A tryptophan in a surface loop is the most distinctive residue of this site on a putative PilZ domain-containing protein from Blastococcus. The binder, an 87-residue minibinder, faces the site with two helices.

Target sequence: MSLDVTLPWAGGLVTGTTVDLSEAGLRALVDGWGLPPKPGTATQVSITVDDDTLDISGEIVRQQVQGPRWLLSMQCHEMPEKTADLLRRRVFRALREERALAD

Starting binder: SRRRELRRKIEELFKEVDRIIRELLQIYQARGGGKAEGYEEFEKKGDRVNEYLAFFKNNDDEKALKELRKKLKEARKELEELLKKAQ

The two are predicted to dock like this:
């Protein structure tokens, strides 16, 4: 599931899209310059779901260079129940849409 | 304008520096990541580049940008030397 994501880094915002997303964590492919966030970096990402922006707090656990982008892996910290519910609804909607296209 | 051209030249420097940092990251990732020999020196230089990037995004004073450009050229040279050693 691919959603727009932004996070603060190096005095600005880096942007990209999620590769996968759950209540426990996410991976995002982002455009950034310089040295990517180190494992252990506390951060807050903003994910766009329809017309809503969800702010998710967590910690970077891995970074990998992929061409001109970074693949960032983040472990999510205590997520408010409202945010978790919105993520679950979005995931279920994507699964329903995937099933409809297959059959 | 003169300031817009200066900013463009600094952006080109950041692109060059970024390319070098990406090459170094790939080398160090192949050698065990943060445990690789030389990673600490690379990390310090990369942190400094990140500080320059933050300064660039938040400052528009021409004199300060000229000084930033000078510092970024020095960082590029240091990172190029580190890349040669790592290869």
């Amino acid at each position: 599931m691919s959603l727009d994501v932004t996070l603060p880094w190096a005095g600005g915002l880096v942007t990209g899209t999620t590769v996968d997303l759950s209540e426990a964590g996410l991976r995002a492919l982002v455009d950034g310059w310089g040295l990517p966030p180190k494992p252990g970096t506390a951060t807050q990402v903003s994910i766009t779901v329809d017309d809503d922006t969800l702010d998710i707090s967590g910690e970077i656990v891995r970074q990998q260079v992929q061409g001109p982008r970074w693949l960032l892996s983040m472990q999510c910290h205590e997520m408010p129940e409202k945010t978790a519910d919105l993520l679950r609804r979005r995931v279920f909607r994507a699964l329903r849409e995937e099933r409809a296209l297959a059959d | 304008s003169r300031r817009r051209e200066l900013r463009r030249k600094i952006e080109e420097l950041f692109k060059e520096v970024d390319r070098i940092i990406r090459e170094l990251l790939q080398i160090y990732q192949a050698r065990g990541g943060g445990k690789a020999e030389g990673y600490e020196e690379f990390e310090k230089k990369g942190d400094r580049v990140n500080e320059y990037l933050a300064f660039f995004k938040n400052n528009d004073d021409e004199k300060a940008l000229k000084e930033l450009r000078k510092k970024l050229k020095e960082a590029r040279k240091e990172l190029e030397e580190l890349l040669k050693k790592a290869q």

Every structure and every change in binding described here is the output of a computer model, and none is measured. Each mutant carries several swaps in the binder and is compared with the template, the best design so far.

## Mutant 1

Relative to the starting template, a mutant with isoleucine in place of Glu11, phenylalanine in place of Leu25, glutamate in place of Asp47 and arginine in place of Lys57 is predicted to bind better. On helix 1, the larger ring of Phe25 keeps leucine's contacts with target Pro36 and Val65 and also reaches Leu35 and Gln63. On helix 2, Arg57 hydrogen-bonds to the backbone of target Trp9 and Ala10, which lysine only grazes. Glu47 preserves a salt bridge to target Lys38, and position 11 stays peripheral. The new contacts may explain the gain, though no swap is isolated. All four enter the template.

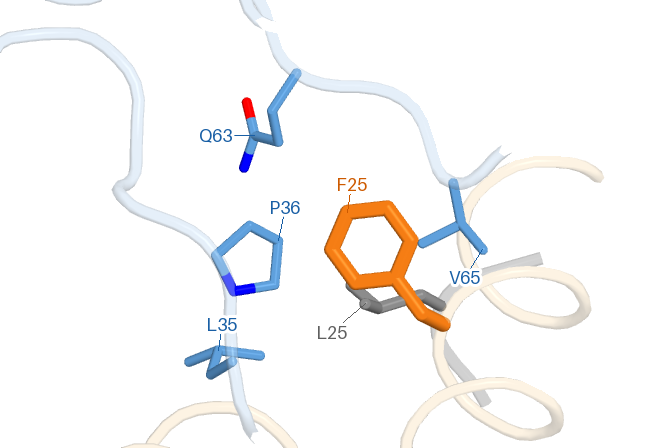
Phenylalanine in place of Leu25 near target Leu35, Pro36, Gln63 and Val65, with the old side chain gray, the new one orange and target residues blue. Dashes in these pictures mark polar contacts in a single prediction; the text follows the consensus of the predictions, so the two can differ.

## Mutant 2

Versus the template, valine in place of Phe14, leucine in place of Gln29 and methionine in place of Leu53 give far weaker predicted binding. Val14 and Met53 both still meet the loop tryptophan, target Trp33, but valine offers its broad ring much less surface than phenylalanine does. Leu29 loses target Gln64, and the binder's Lys15 slips off Trp33. Poorer coverage of that ring is a plausible cause, and the template stands.

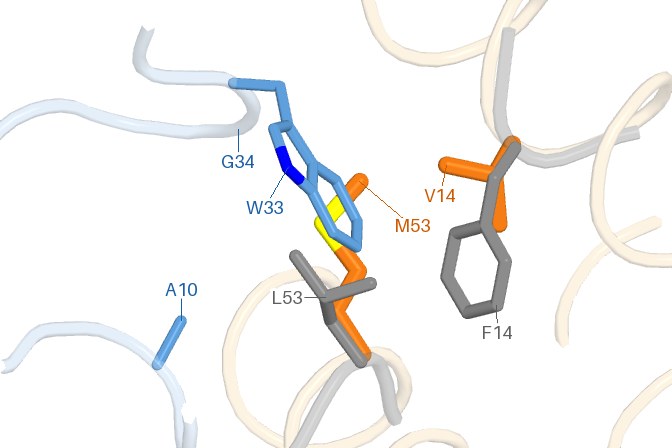
Methionine in place of Leu53 and valine in place of Phe14, with target Ala10, Trp33 and Gly34.

## Mutant 3

For the mutant with leucine in place of each of Ile11, Phe25 and Tyr28, and isoleucine in place of Leu53, we would expect binding on par with the template's. Leu25 gives up target Leu35 and Gln63, while Ile53 adds target Ala10 to its Trp33 contact. Positions 11 and 28 make little or no contact. Losses and gains may cancel, and nothing is carried forward.

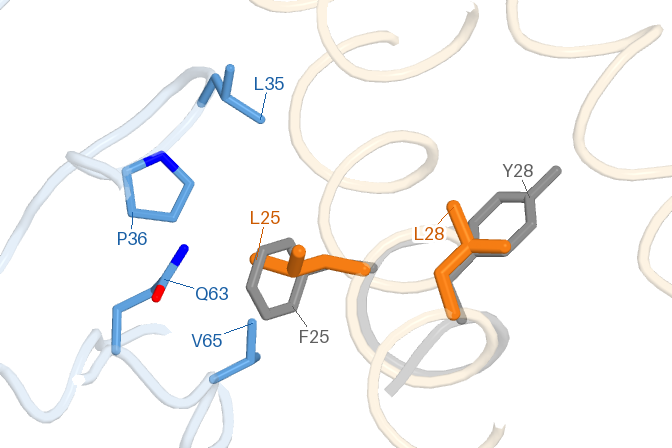
Leucine in place of Phe25 and of Tyr28, with target Leu35, Pro36, Gln63 and Val65.

## Mutant 4

Per the model, combining serine in place of Asp18, leucine in place of Tyr28 and isoleucine in place of Leu53 probably boosts affinity. Ser18 keeps aspartate's contact with target Trp33 and its hydrogen bond to the Gly34 backbone, but without a charge that is costly to bury. Ile53 again reaches target Ala10, and Leu28 stays clear of the interface. Helix 1 also resettles: Ile11 gains target Trp33, Ile21 gains Leu35 and Arg22 gains Trp70, while Phe25 leaves Leu35 and Pro36.

Serine is a reasonable suspect, since the other two swaps appear in mutant 3, but the additional changes there could mask their benefit. All three join the template.

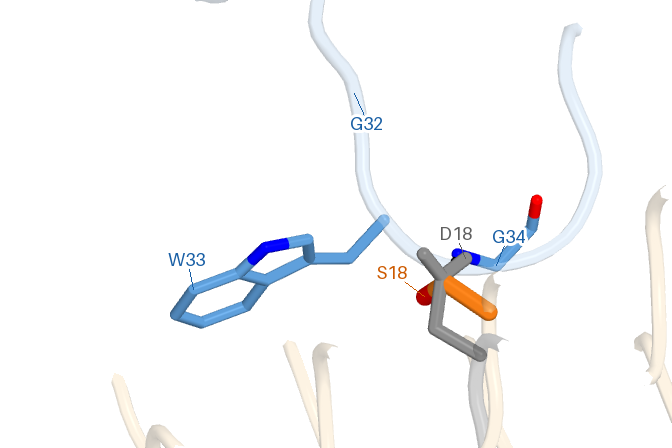
Serine in place of Asp18, with target Gly32, Trp33 and Gly34.

## Mutant 5

Relative to the new template, a mutant with phenylalanine in place of Lys15, leucine in place of Ile21 and asparagine in place of Arg22 is predicted to bind worse. Phe15 retains target Trp33, but Leu21 loses Leu35. The short Asn22 hydrogen-bonds to target Trp70 and the Gly67 backbone, yet gives up arginine's packing against Pro68 and Trp70. The binder's Phe25 also loses Trp70. The new hydrogen bonds apparently do not repay the lost packing, and the template is kept.

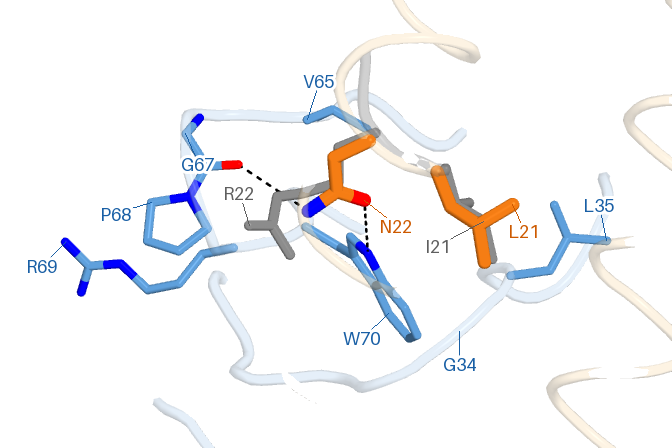
Asparagine in place of Arg22 and leucine in place of Ile21, with target Gly34, Leu35, Val65, Gly67, Pro68 and Trp70.

## Mutant 6

Versus the template, methionine in place of Ile11, alanine in place of Arg22 and leucine in place of Asn58 are predicted to weaken binding greatly. Met11 still meets target Trp33, and position 58 has no stable contact either way. Ala22, however, touches only target Gly67, vacating Val65, Pro68 and Trp70. The salt bridge from the binder's Glu47 also breaks. Removing the long side chain at 22 likely contributes, and the swaps are dropped.

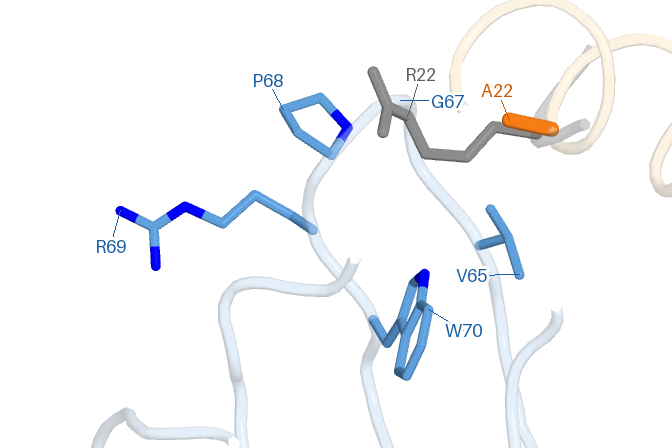
Alanine in place of Arg22, with target Val65, Gly67, Pro68 and Trp70.

## Mutant 7

For the mutant with leucine in place of Ile21, phenylalanine in place of Arg22, leucine in place of Phe42 and tyrosine in place of Asn50, we would expect far weaker binding. The model cannot place it reliably, so its contacts are unknown. In the template, which is retained, Ile21, Phe42 and Asn50 all surround target Leu35, and Asn50 hydrogen-bonds to its backbone. A bulky tyrosine may not fit there.

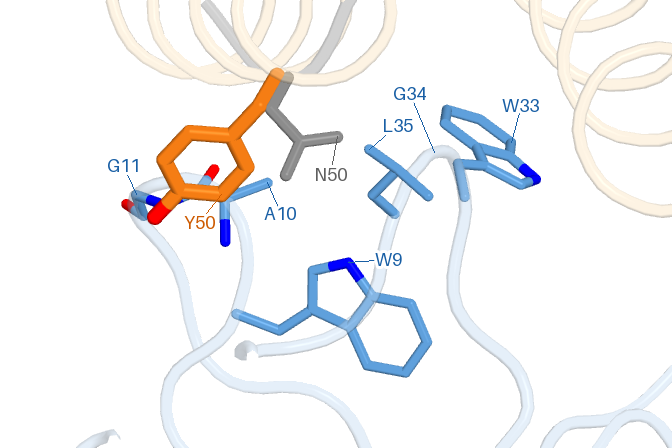
Tyrosine in place of Asn50, overlaid on the earlier design's pose near target Ala10, Trp33, Gly34 and Leu35.

## Mutant 8

Per the model, lysine in place of Glu47, threonine in place of Val49, alanine in place of Asn50 and asparagine in place of Ala54 probably lower affinity sharply. No dependable binding geometry emerges. Lys47 would set a positive charge against target Lys38, and alanine cannot make the side-chain hydrogen bond of Asn50. Either could matter, whereas positions 49 and 54 only brush the target in the template. None is adopted.

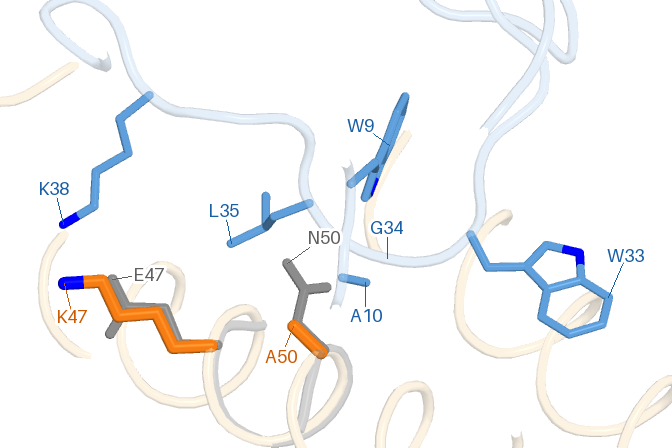
Alanine in place of Asn50 and lysine in place of Glu47, overlaid on the earlier design's pose near target Ala10, Leu35 and Lys38.

## Mutant 9

Relative to the template, a mutant with serine in place of Phe14, methionine in place of Arg22 and aspartate in place of Glu47 is expected to bind far worse. The contacts explain little: Ser14 still touches target Trp33, Met22 trades Pro68 for Pro36, Asp47 keeps the salt bridge, and helix 2 even gains hydrogen bonds. A small polar residue at 14 may simply cover the tryptophan poorly. The template stays.

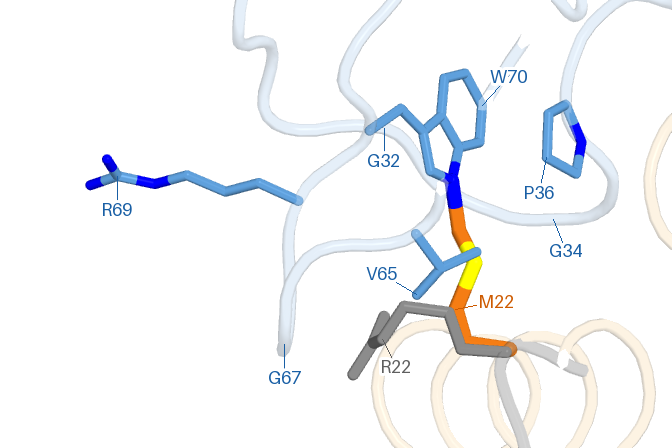
Methionine in place of Arg22, with target Pro36, Val65, Gly67 and Trp70.

## Mutant 10

Versus the template, valine in place of Phe14, histidine in place of Ile21 and aspartate in place of both Glu43 and Glu47 give much weaker computed binding. The docking is too uncertain to interpret. Plausibly, valine covers less of target Trp33, polar histidine suits Leu35 poorly, and the shorter acids have less reach toward Lys38. The swaps are discarded.

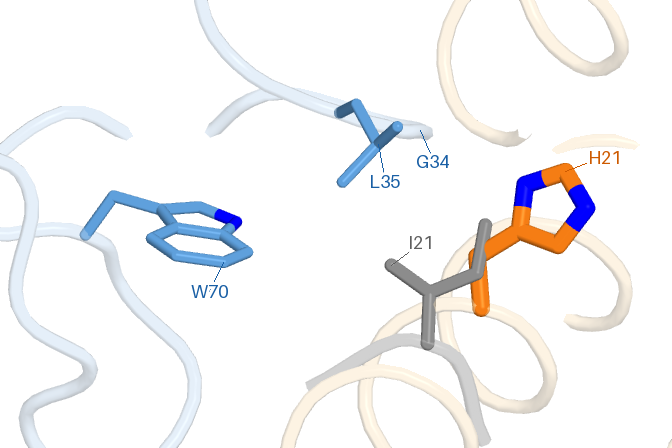
Histidine in place of Ile21, overlaid on the earlier design's pose near target Gly34, Leu35 and Trp70.

## Mutant 11

For the mutant with valine in place of Ile11, lysine in place of Arg22, serine in place of Ala54 and leucine in place of Arg57, we would expect binding to match the template's. Lys22, long and cationic like arginine, keeps target Val65, Pro68 and Trp70, adds Arg69 and hydrogen-bonds to the Pro68 backbone. Val11 and Ser54 change little. Leu57 forfeits arginine's hydrogen bonds, so these are either dispensable or offset by the lysine. The template is unchanged.

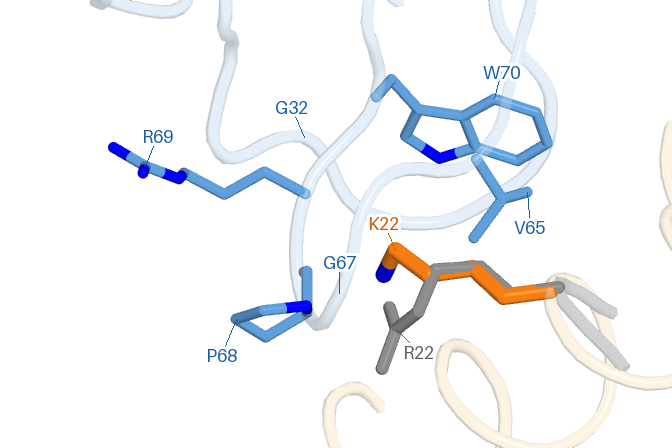
Lysine in place of Arg22, with target Val65, Pro68, Arg69 and Trp70.

## Mutant 12

Per the model, leucine in place of Phe25, tyrosine in place of Ile53 and lysine in place of Arg57 probably reduce affinity greatly. Leu25 retreats from target Gln63, Val65 and Trp70 to Pro36, Tyr53 loses target Ala10, and Lys57 drops the backbone hydrogen bonds. The binder's Arg22, Glu47 and Phe56 lose contacts too. Because mutants 3 and 11 tolerate Leu25 and the loss of Arg57, respectively, the bulk of Tyr53 or the combination is suspect. The template remains.

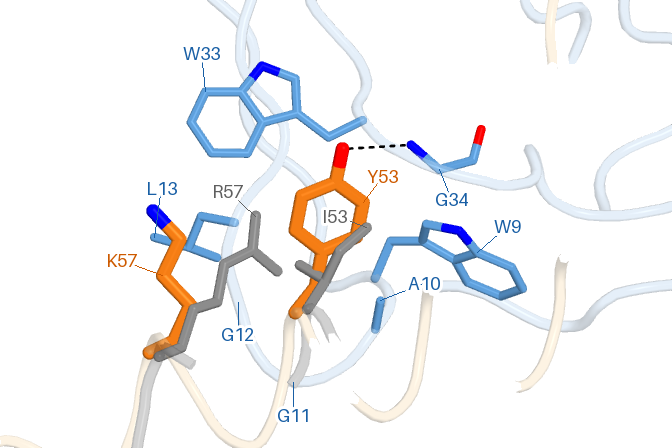
Lysine in place of Arg57 and tyrosine in place of Ile53, with target Trp9, Ala10, Gly12 and Trp33.

## Mutant 13

Relative to the template, a mutant with leucine in place of both Phe14 and Phe56, and lysine in place of both Arg22 and Gln26, is predicted to bind about the same. Leu14 stays against target Trp33, suggesting that a sizeable aliphatic group can substitute for the ring. Lys22 repeats its earlier contacts, Lys26 keeps target Val65, and Leu56 leaves Trp33 without evident net cost. The template is not replaced.

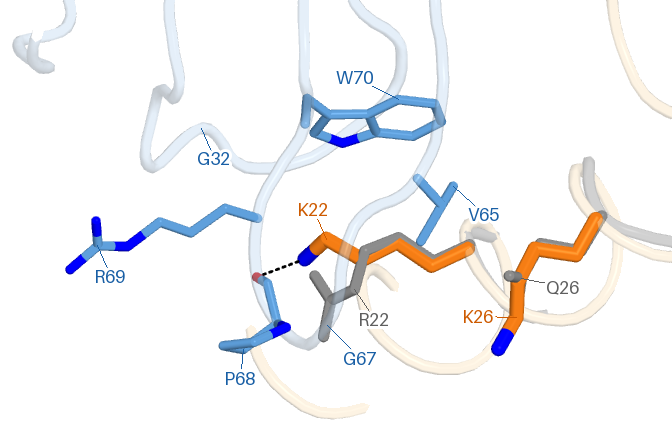
Lysine in place of Arg22 and of Gln26, with target Val65, Pro68, Arg69 and Trp70.

## Mutant 14

Versus the template, valine in place of Ile21, isoleucine in place of Arg22, alanine in place of Gly46 and serine in place of Asn50 give far weaker predicted binding. The model finds no trustworthy arrangement. Positions 21, 46 and 50 all border target Leu35, where valine would fill less space, alanine might crowd and serine may fall short of the backbone. Nothing is retained.

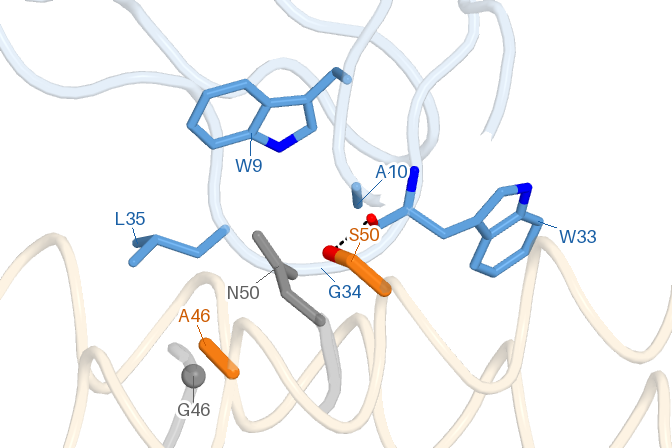
Serine in place of Asn50 and alanine in place of Gly46, with target Ala10, Trp33, Gly34 and Leu35.

## Mutant 15

For the mutant with leucine in place of Arg22, tryptophan in place of Gln26 and tyrosine in place of Phe42, we would expect weaker binding. Trp26 and Tyr42 preserve contacts with target Val65 and Leu35, respectively. Leu22 keeps target Val65 and Pro68 but misses Trp70, which the binder's Phe25 also loses. Uncovering Trp70, along with a broken Glu47 salt bridge to target Lys38, may account for the decline. The template holds.

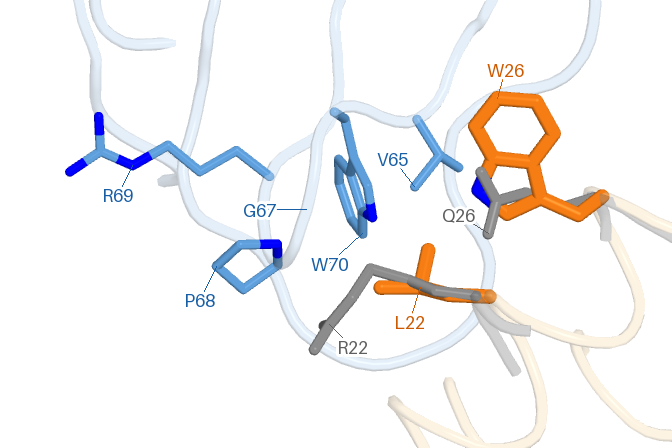
Leucine in place of Arg22 and tryptophan in place of Gln26, with target Val65, Pro68 and Trp70.

## Mutant 16

Per the model, leucine in place of Arg22, histidine in place of Phe25, serine in place of Ala54 and glutamate in place of Phe56 probably lower affinity substantially. Neither Leu22 nor His25 reaches target Trp70, and His25 also trades Gln63 for Pro36. Ser54 remains marginal, while Glu56 abandons target Trp33. Thinner nonpolar packing at both tryptophans is a likely cause, and the swaps are rejected.

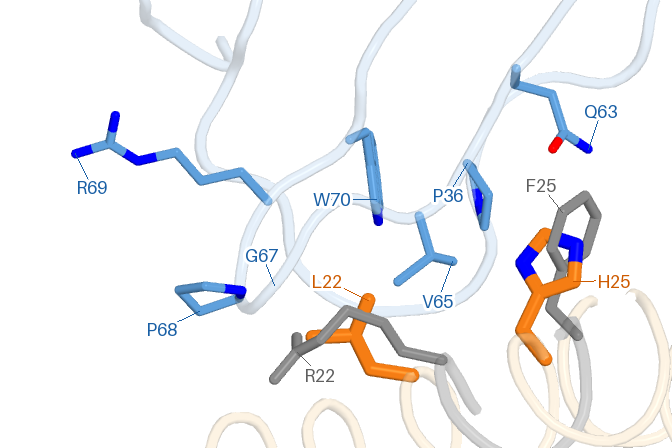
Leucine in place of Arg22 and histidine in place of Phe25, with target Pro36, Gln63, Val65, Pro68 and Trp70.

## What the target wants

The best design is mutant 4, which has a confidently modelled interface and far stronger predicted binding than the start. It carries the new residues Ile11, Ser18, Phe25, Leu28, Glu47, Ile53 and Arg57.

Final binder: SRRRELRRKIIELFKEVSRIIRELFQILQARGGGKAEGYEEFEKKGERVNEYIAFFRNNDDEKALKELRKKLKEARKELEELLKKAQ

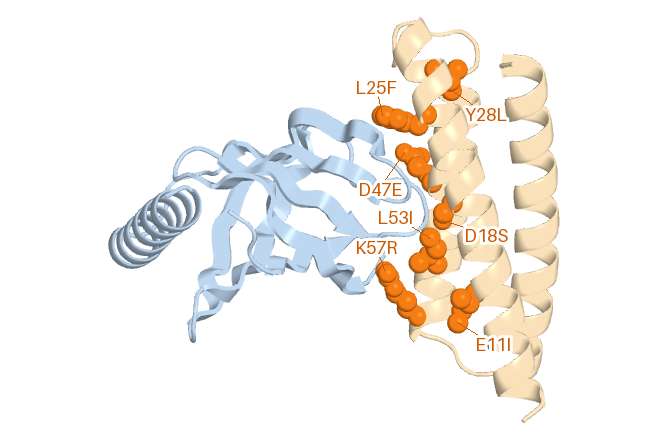
The final complex, with the target pale blue, the binder pale orange and side chains that differ from the start as orange spheres.

Because swaps always come in groups, these preferences are inferences. Around target Trp33, the predictions favor a hydrophobic enclosure, with phenylalanine or leucine at binder position 14 and isoleucine or leucine at 53. The best design adds a small, neutral hydrogen-bond partner for target Gly34 at 18. Around target Leu35, the predictions favor Ile21, Phe42 and Asn50, since every mutant altering any of these fares worse.

Across target Val65, Pro68 and Trp70, the predictions favor long, cationic arginine or lysine at binder position 22, supported by Phe25. Target Lys38 is suited by acids at 43 and 47, while the backbone hydrogen bonds of the binder's Arg57 appear optional. The changes to avoid are small residues at 14, uncharged ones at 22, bulky rings at 50 or 53, and a positive charge facing target Lys38.